The target is a PadR family DNA-binding transcriptional regulator from Bacteroidota.

Target sequence: MAISNELFKGTLQTIILHLLSENERMYGYEITQKVKSVTQGELLLKEGALYPALHKLEAAGLLETSTEIVDNRLRKYYALSKDGKAEVLNKLQEARDFIQNLQLLLNLKPSY

Starting antibody Fv, numbered sequentially along each chain: VH: QVQLQESGPGLVKPSETLSLTCTVSGFPVSSYDNHWVRQAPGKGLEWLGVIITSGGTAYNTPFTSRLTISVDTSKNQFSLKLSSVTAADTAVYYCARAEETYFDHWGQGTLVTVSS VL: EIVLTQSPDFQSVTPKEKVTITCRASQSVDNDLHWYQQKPDQSPKLLIKHASTLDSGIPSRFSGSGSGTDFTLTINSLEAEDAATYYCQQTYLLPWTFGQGTKLEIK

Predicted structure:
């Protein structure tokens, strides 16, 4: 069962910030694979959505990037900046509040 | 607004050093991997090398002995020096910024002619 | 070094027709293959990144497919403004390399 693109877009920055809060650094492909793994393939994060979101977070000062050359591979890693670490907590709280309010408005039962 | 602009002499004598500067705006030069690419007249694109955010460099194999890429963060610039040039080095030279692995922004290019 | 071979080198095409350009890598590059458009006297312009992802602002008539060694760029309904030279680029291994280019002209 796939999540609507509109719902997914609204949470993508929060998802990225959270994944980076749980992993010291990740490159873009790792992020896509982690989303797929956690959602058991129900949510596929495409690069067309991923990189614009990473760019927006980087421009907002919430990410730091670094590049390494190892074995003739050039790879760019993303990590939370100091401001990004603070912002992830705010974003997670906003998501909890939204989910709680949405459950109330739609008369949905929590899943345990 | 992201911009890259090449500058330098358009004419260089054989055996001398070709020197170009890319002035960037809209981003700190130290925050992205910055590349040089060239295109000989009527020919395809040739990757020359990169300077990455740590200051490390990598160069295409034929250029490892002649090419130096460097960065000046205070001027928000990165530069190319290619020594011992010949007519085969006549080309349009582009600077480009990489978003991870693809070039999302290019300079307008500058023609450098190597001739006596 | 990874060699990218494009086909065809040149194609003269009628507007509104479908155009397919291929890029074959000498070894797998996974999806680290990108497509650029270059019009005369202009710098290259990114069209497609990671084999199939359209860059922002690129018309939907452009699409890309493939992985590993065989890649295609498709223009579903060619417009006059699409007359240009098209390059594939691999970024799987340094040195990064480009295909030799495919020039499209309008009949």

Every judgment of binding here comes from a prediction, with structures and outcomes alike computed rather than measured.

## Variant 1

How does heavy-chain T53I/Y102D with light-chain L93I compare with the start?

Result: It comes out about level in the prediction, so the start is kept. Heavy-chain position 53 loses its hydrogen bond to the backbone of target T67, while heavy-chain Y102 had only grazed target Y51. Light-chain I93 lies against target N72 and R73, as leucine did.

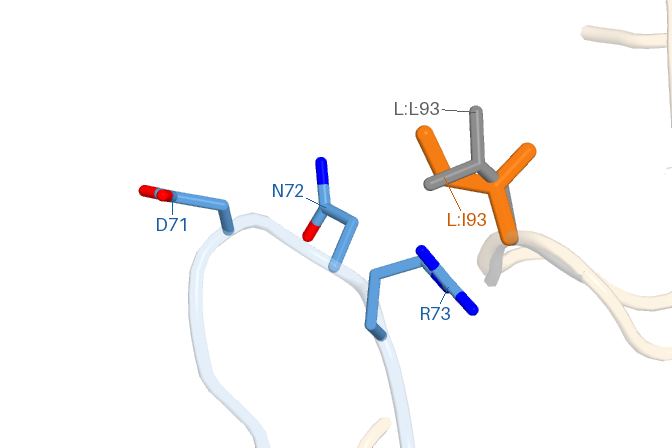
Light-chain L93I beside target D71, N72 and R73, with the old binder overlaid on the new pose (old side chain gray, new orange, target blue). Only one of the repeated predictions is pictured each time, with dashes for its possible hydrogen bonds; the text goes by what most predictions agree on, which may be fewer bonds.

## Variant 2

What does light-chain L94Y, in CDR-L3, do alone?

Result: The variant falls far behind and is dropped. Light-chain L94 nestled among target I69, N72 and L74, with a backbone-to-backbone hydrogen bond to N72. The tyrosine variant cannot be placed reliably, so its contacts are unknown, but the ring may be too bulky here.

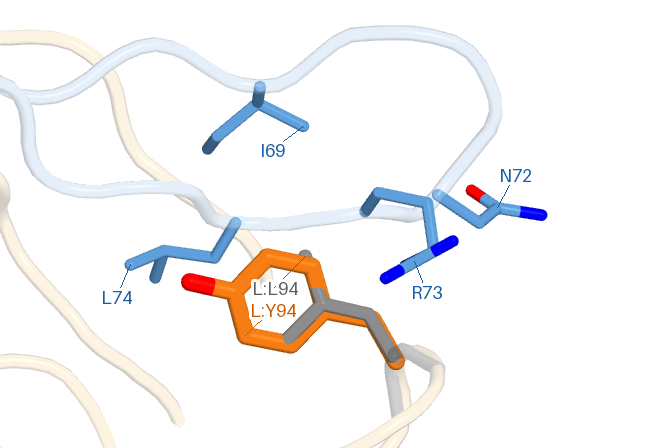
Light-chain L94Y overlaid on the earlier design's pose, with target I69, N72, R73 and L74.

## Variant 3

Where does heavy-chain D33E with light-chain T53L/L94I land?

Result: The prediction is roughly a tie, and the start stays. Heavy-chain E33 preserves the hydrogen bond to target T67, while light-chain position 53 loses contact with target G48. Light-chain I94 keeps target I69 and N72, though not L74, suggesting that a leucine-sized side chain is tolerated.

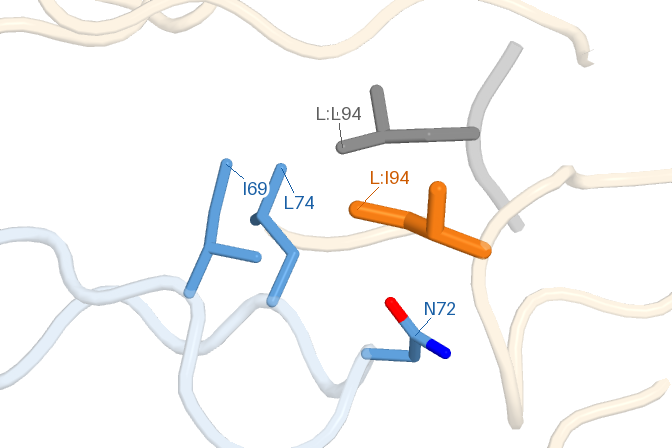
Light-chain L94I with target I69, N72 and L74.

## Variant 4

How does heavy-chain I52S with light-chain D55Q/W96Y fare?

Result: It comes out behind and is set aside. Heavy-chain I52 spanned target T67, I69 and L74, whereas serine reaches only T67. Light-chain Y96 merely brushes target L74, where tryptophan rested, and light-chain position 55 has no lasting contact either way. Thinner hydrophobic cover over the target's strands probably explains the loss, despite new contacts elsewhere.

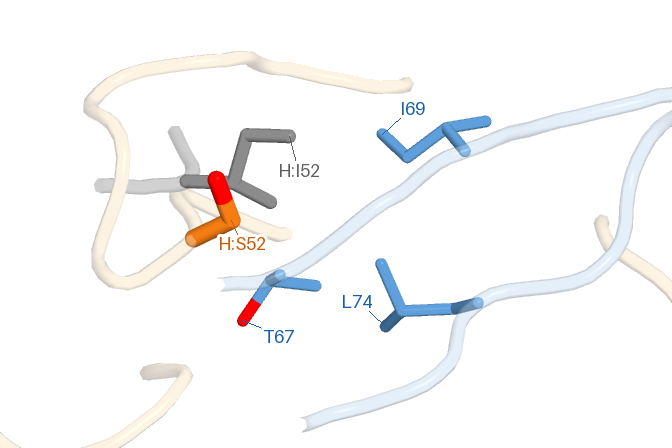
Heavy-chain I52S with target T67, I69 and L74.

## Variant 5

What follows from light-chain H50I/L93I/L94R?

Result: The prediction puts it far behind, so none of these edits is kept. Light-chain H50 had hydrogen-bonded to target E47 and lain against Y51, but this variant has no dependable placement to compare. A long, charged arginine may suit target I69 and L74 poorly, though its effect is not isolated.

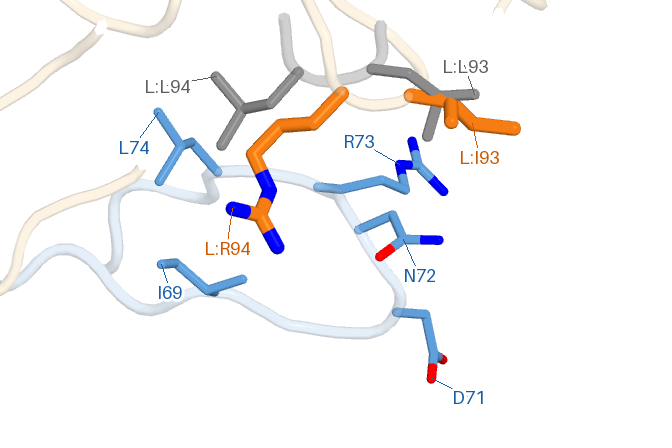
Light-chain L93I/L94R with target I69, D71, N72, R73 and L74.

## Variant 6

How does light-chain D32K/Y92L/L94I compare?

Result: It finishes about even, leaving the start in place. Light-chain L92 still touches target R73 but lacks the backbone hydrogen bond, and light-chain K32 only skims target E47. Hydrogen bonds to target Y51 and E47 disappear elsewhere. Light-chain I94 again preserves the backbone bond to target N72.

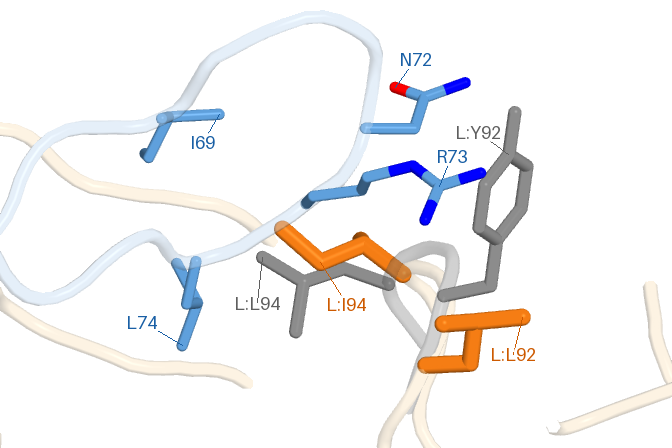
Light-chain Y92L/L94I with target I69, N72, R73 and L74.

## Variant 7

What happens with heavy-chain T53S/E100I, in CDR-H2 and CDR-H3?

Result: Neither design pulls ahead, and the start remains the best design so far. Heavy-chain I100 stays against target Y51 and K76 but cannot make glutamate's hydrogen bonds to target Y51 and Y78. Heavy-chain S53 and S54 add hydrogen bonds to target T67, which may compensate.

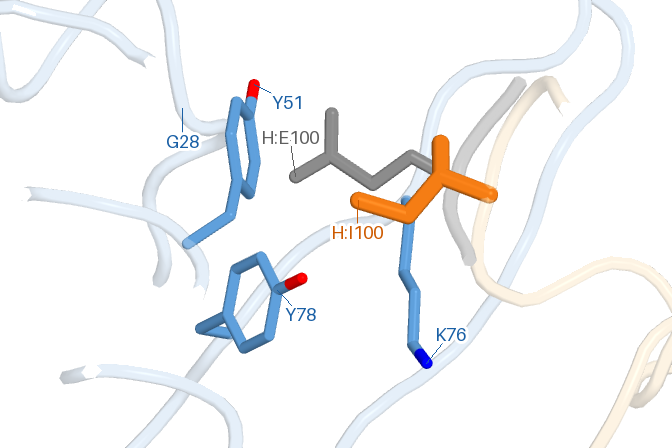
Heavy-chain E100I with target G28, Y51, K76 and Y78.

## Variant 8

Where does light-chain H50F/Y92D/L93I land?

Result: It comes out ahead in the prediction and becomes the best design so far. Light-chain F50 gives up a hydrogen bond but keeps a ring against target E47 and Y51. Light-chain D92 forms a salt bridge with target R73, which light-chain I93 also touches, and heavy-chain E99 gains a hydrogen bond to target H55. Both the charge pairing and the less polar ring may help, but this variant cannot separate them.

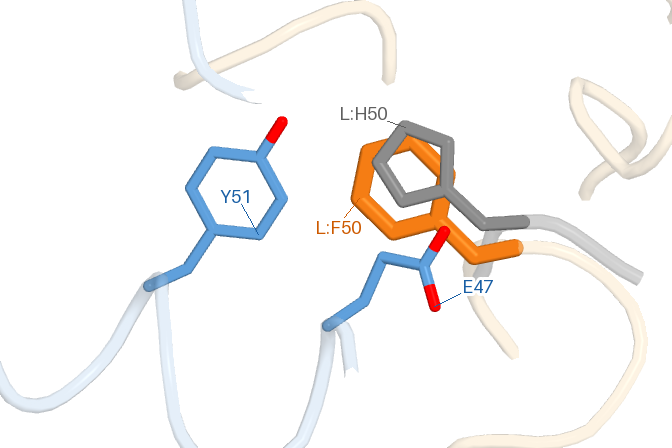
Light-chain H50F with target E47 and Y51.

## Variant 9

What does heavy-chain E100D/Y102W with light-chain F50P do to that design?

Result: The variant trails and is discarded. Heavy-chain E100 had a salt bridge to target K76 and hydrogen bonds to H55 and Y78, whereas the shorter aspartate bonds only to target Y51. Light-chain P50 loses that tyrosine, although heavy-chain W102 now meets it. Shorter reach and the missing phenyl ring are both plausible costs.

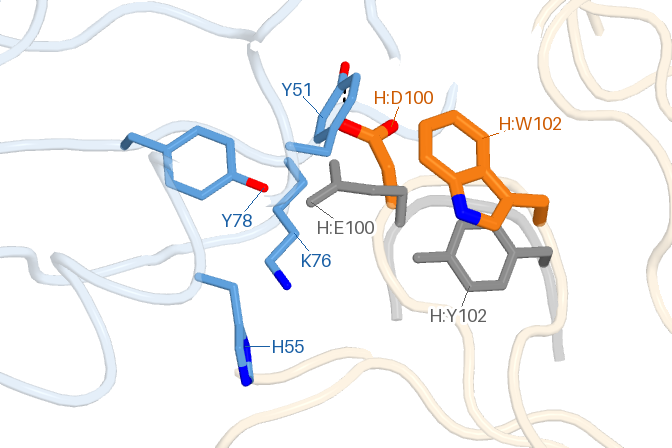
Heavy-chain E100D/Y102W with target Y51, H55, K76 and Y78.

## Variant 10

How does heavy-chain I52L/T57E with light-chain F50L fare?

Result: This one comes out behind and is not kept. Heavy-chain L52 retains target T67, E68 and I69 and adds L74, while heavy-chain position 57 stays at the fringe. The clearest loss is at light-chain position 50, where leucine no longer holds target E47 and Y51, suggesting that a flat ring fits this helical surface better.

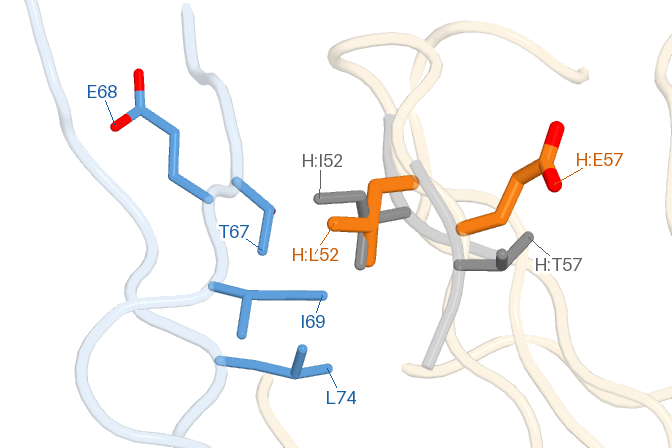
Heavy-chain I52L/T57E with target T67, E68, I69 and L74.

## Variant 11

What does light-chain D30L, in CDR-L1, do alone?

Result: The design moves ahead in the prediction, and the edit is carried forward. Aspartate had no stable partner, whereas leucine rests against target Y29. Light-chain T53 also gains contact with target G48. The gain belongs to this single edit, probably because a nonpolar side chain can cover part of the tyrosine ring.

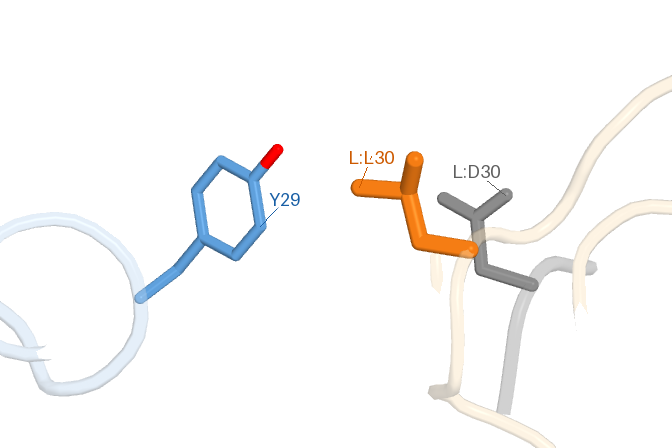
Light-chain D30L with target Y29.

## Variant 12

What follows from light-chain L30D/F50H, which restores two starting residues?

Result: It lands far behind, so light-chain L30 and F50 stay. Aspartate lets go of target Y29, and histidine lies against Y29 instead of E47 and Y51. Heavy-chain contacts shift too, with E99 losing target H55. The drop is larger than the gain from light-chain D30L, suggesting that the phenylalanine also matters.

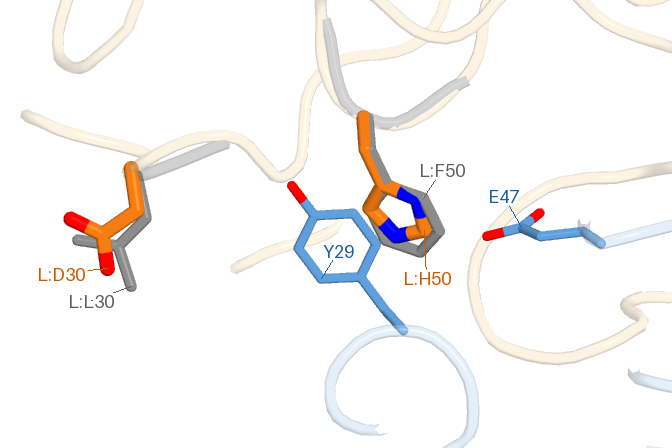
Light-chain L30D/F50H with target Y29 and E47, the old binder overlaid on the new pose.

## Variant 13

How does heavy-chain E99Y with light-chain F50W compare?

Result: The prediction places it behind, and both edits are dropped. Heavy-chain Y99 still hydrogen-bonds to target H55, and light-chain W50 still meets target E47 and Y51. Elsewhere the light chain loses a contact with target G48 and gains one with R73. These small changes do not clearly explain the outcome.

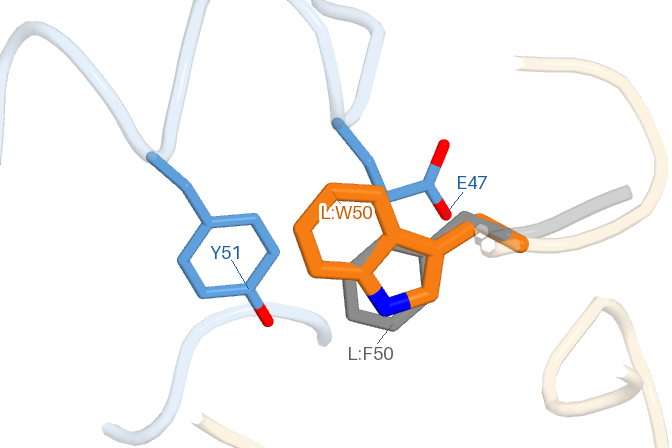
Light-chain F50W with target E47 and Y51.

## Variant 14

What happens with heavy-chain D33V and light-chain N31R, one in each chain's first CDR?

Result: The pair comes out ahead, giving a new best design so far. Heavy-chain V33 gives up a hydrogen bond to target T67 but touches both T67 and the hydrophobic L74. Light-chain R31 forms a salt bridge with target E47, which asparagine scarcely reached. Elsewhere, heavy-chain T53 gains hydrogen bonds to target T67, and heavy-chain E99 a salt bridge to target K76. Each edit appears to match its neighbours' chemistry, but neither can be credited alone.

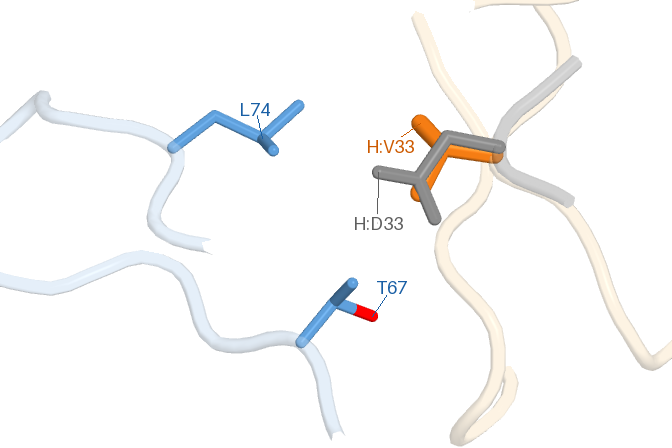
Heavy-chain D33V with target T67 and L74.

## Variant 15

Where does heavy-chain I52L/T53H/E100H land?

Result: It comes out behind in the prediction and is not adopted. Heavy-chain L52 loses target T67 and E68, and heavy-chain H53 lacks threonine's hydrogen bonds to T67. Heavy-chain H100 keeps target Y51 and Y78, but neither it nor neighbouring E99 forms a salt bridge with target K76. Any of these losses could contribute.

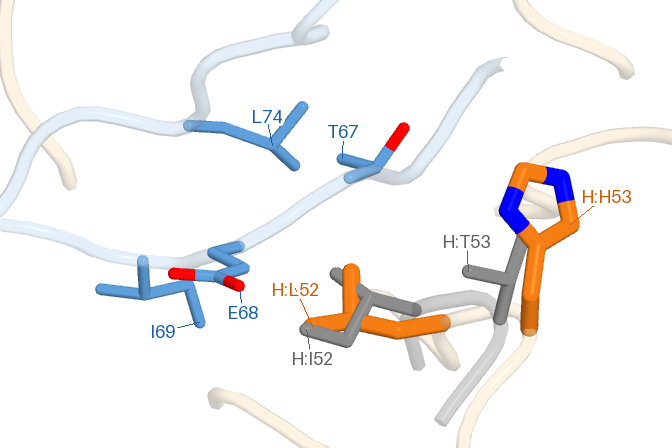
Heavy-chain I52L/T53H with target T67, E68, I69 and L74.

## What this target wants

The best design overall is variant 14, which comes out far ahead of the start and has a confidently predicted interface. It carries heavy-chain D33V and light-chain D30L/N31R/H50F/Y92D/L93I.

Final sequence: VH: QVQLQESGPGLVKPSETLSLTCTVSGFPVSSYVNHWVRQAPGKGLEWLGVIITSGGTAYNTPFTSRLTISVDTSKNQFSLKLSSVTAADTAVYYCARAEETYFDHWGQGTLVTVSS VL: EIVLTQSPDFQSVTPKEKVTITCRASQSVLRDLHWYQQKPDQSPKLLIKFASTLDSGIPSRFSGSGSGTDFTLTINSLEAEDAATYYCQQTDILPWTFGQGTKLEIK

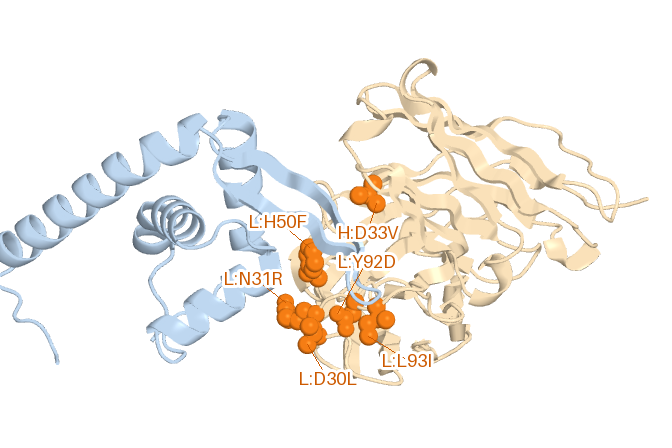
The whole final complex, with the target pale blue, the binder pale orange and side chains that differ from the start as orange spheres.

Along the target's strands, the predictions favor hydrophobic cover around T67, I69 and L74, supplied by heavy-chain V33, V50 and I52 and light-chain L94 and W96. Light-chain position 94 also bonds through its backbone to target N72 and tolerates isoleucine. A small hydroxyl side chain at heavy-chain position 53 can hydrogen-bond to target T67.

On the helices, they favor light-chain leucine at 30 against target Y29 and phenylalanine at 50 against target E47 and Y51. They also favor complementary charges: light-chain R31 for target E47, light-chain D92 for target R73, and heavy-chain E99 and E100 for target K76, with both glutamates also bonding to target H55.

The clearest thing to avoid is tyrosine at light-chain position 94. With less certainty, because the edits came in groups, the predictions also disfavor arginine there, replacing light-chain F50 or heavy-chain I52, and exchanging the CDR-H3 glutamates once they engage target H55.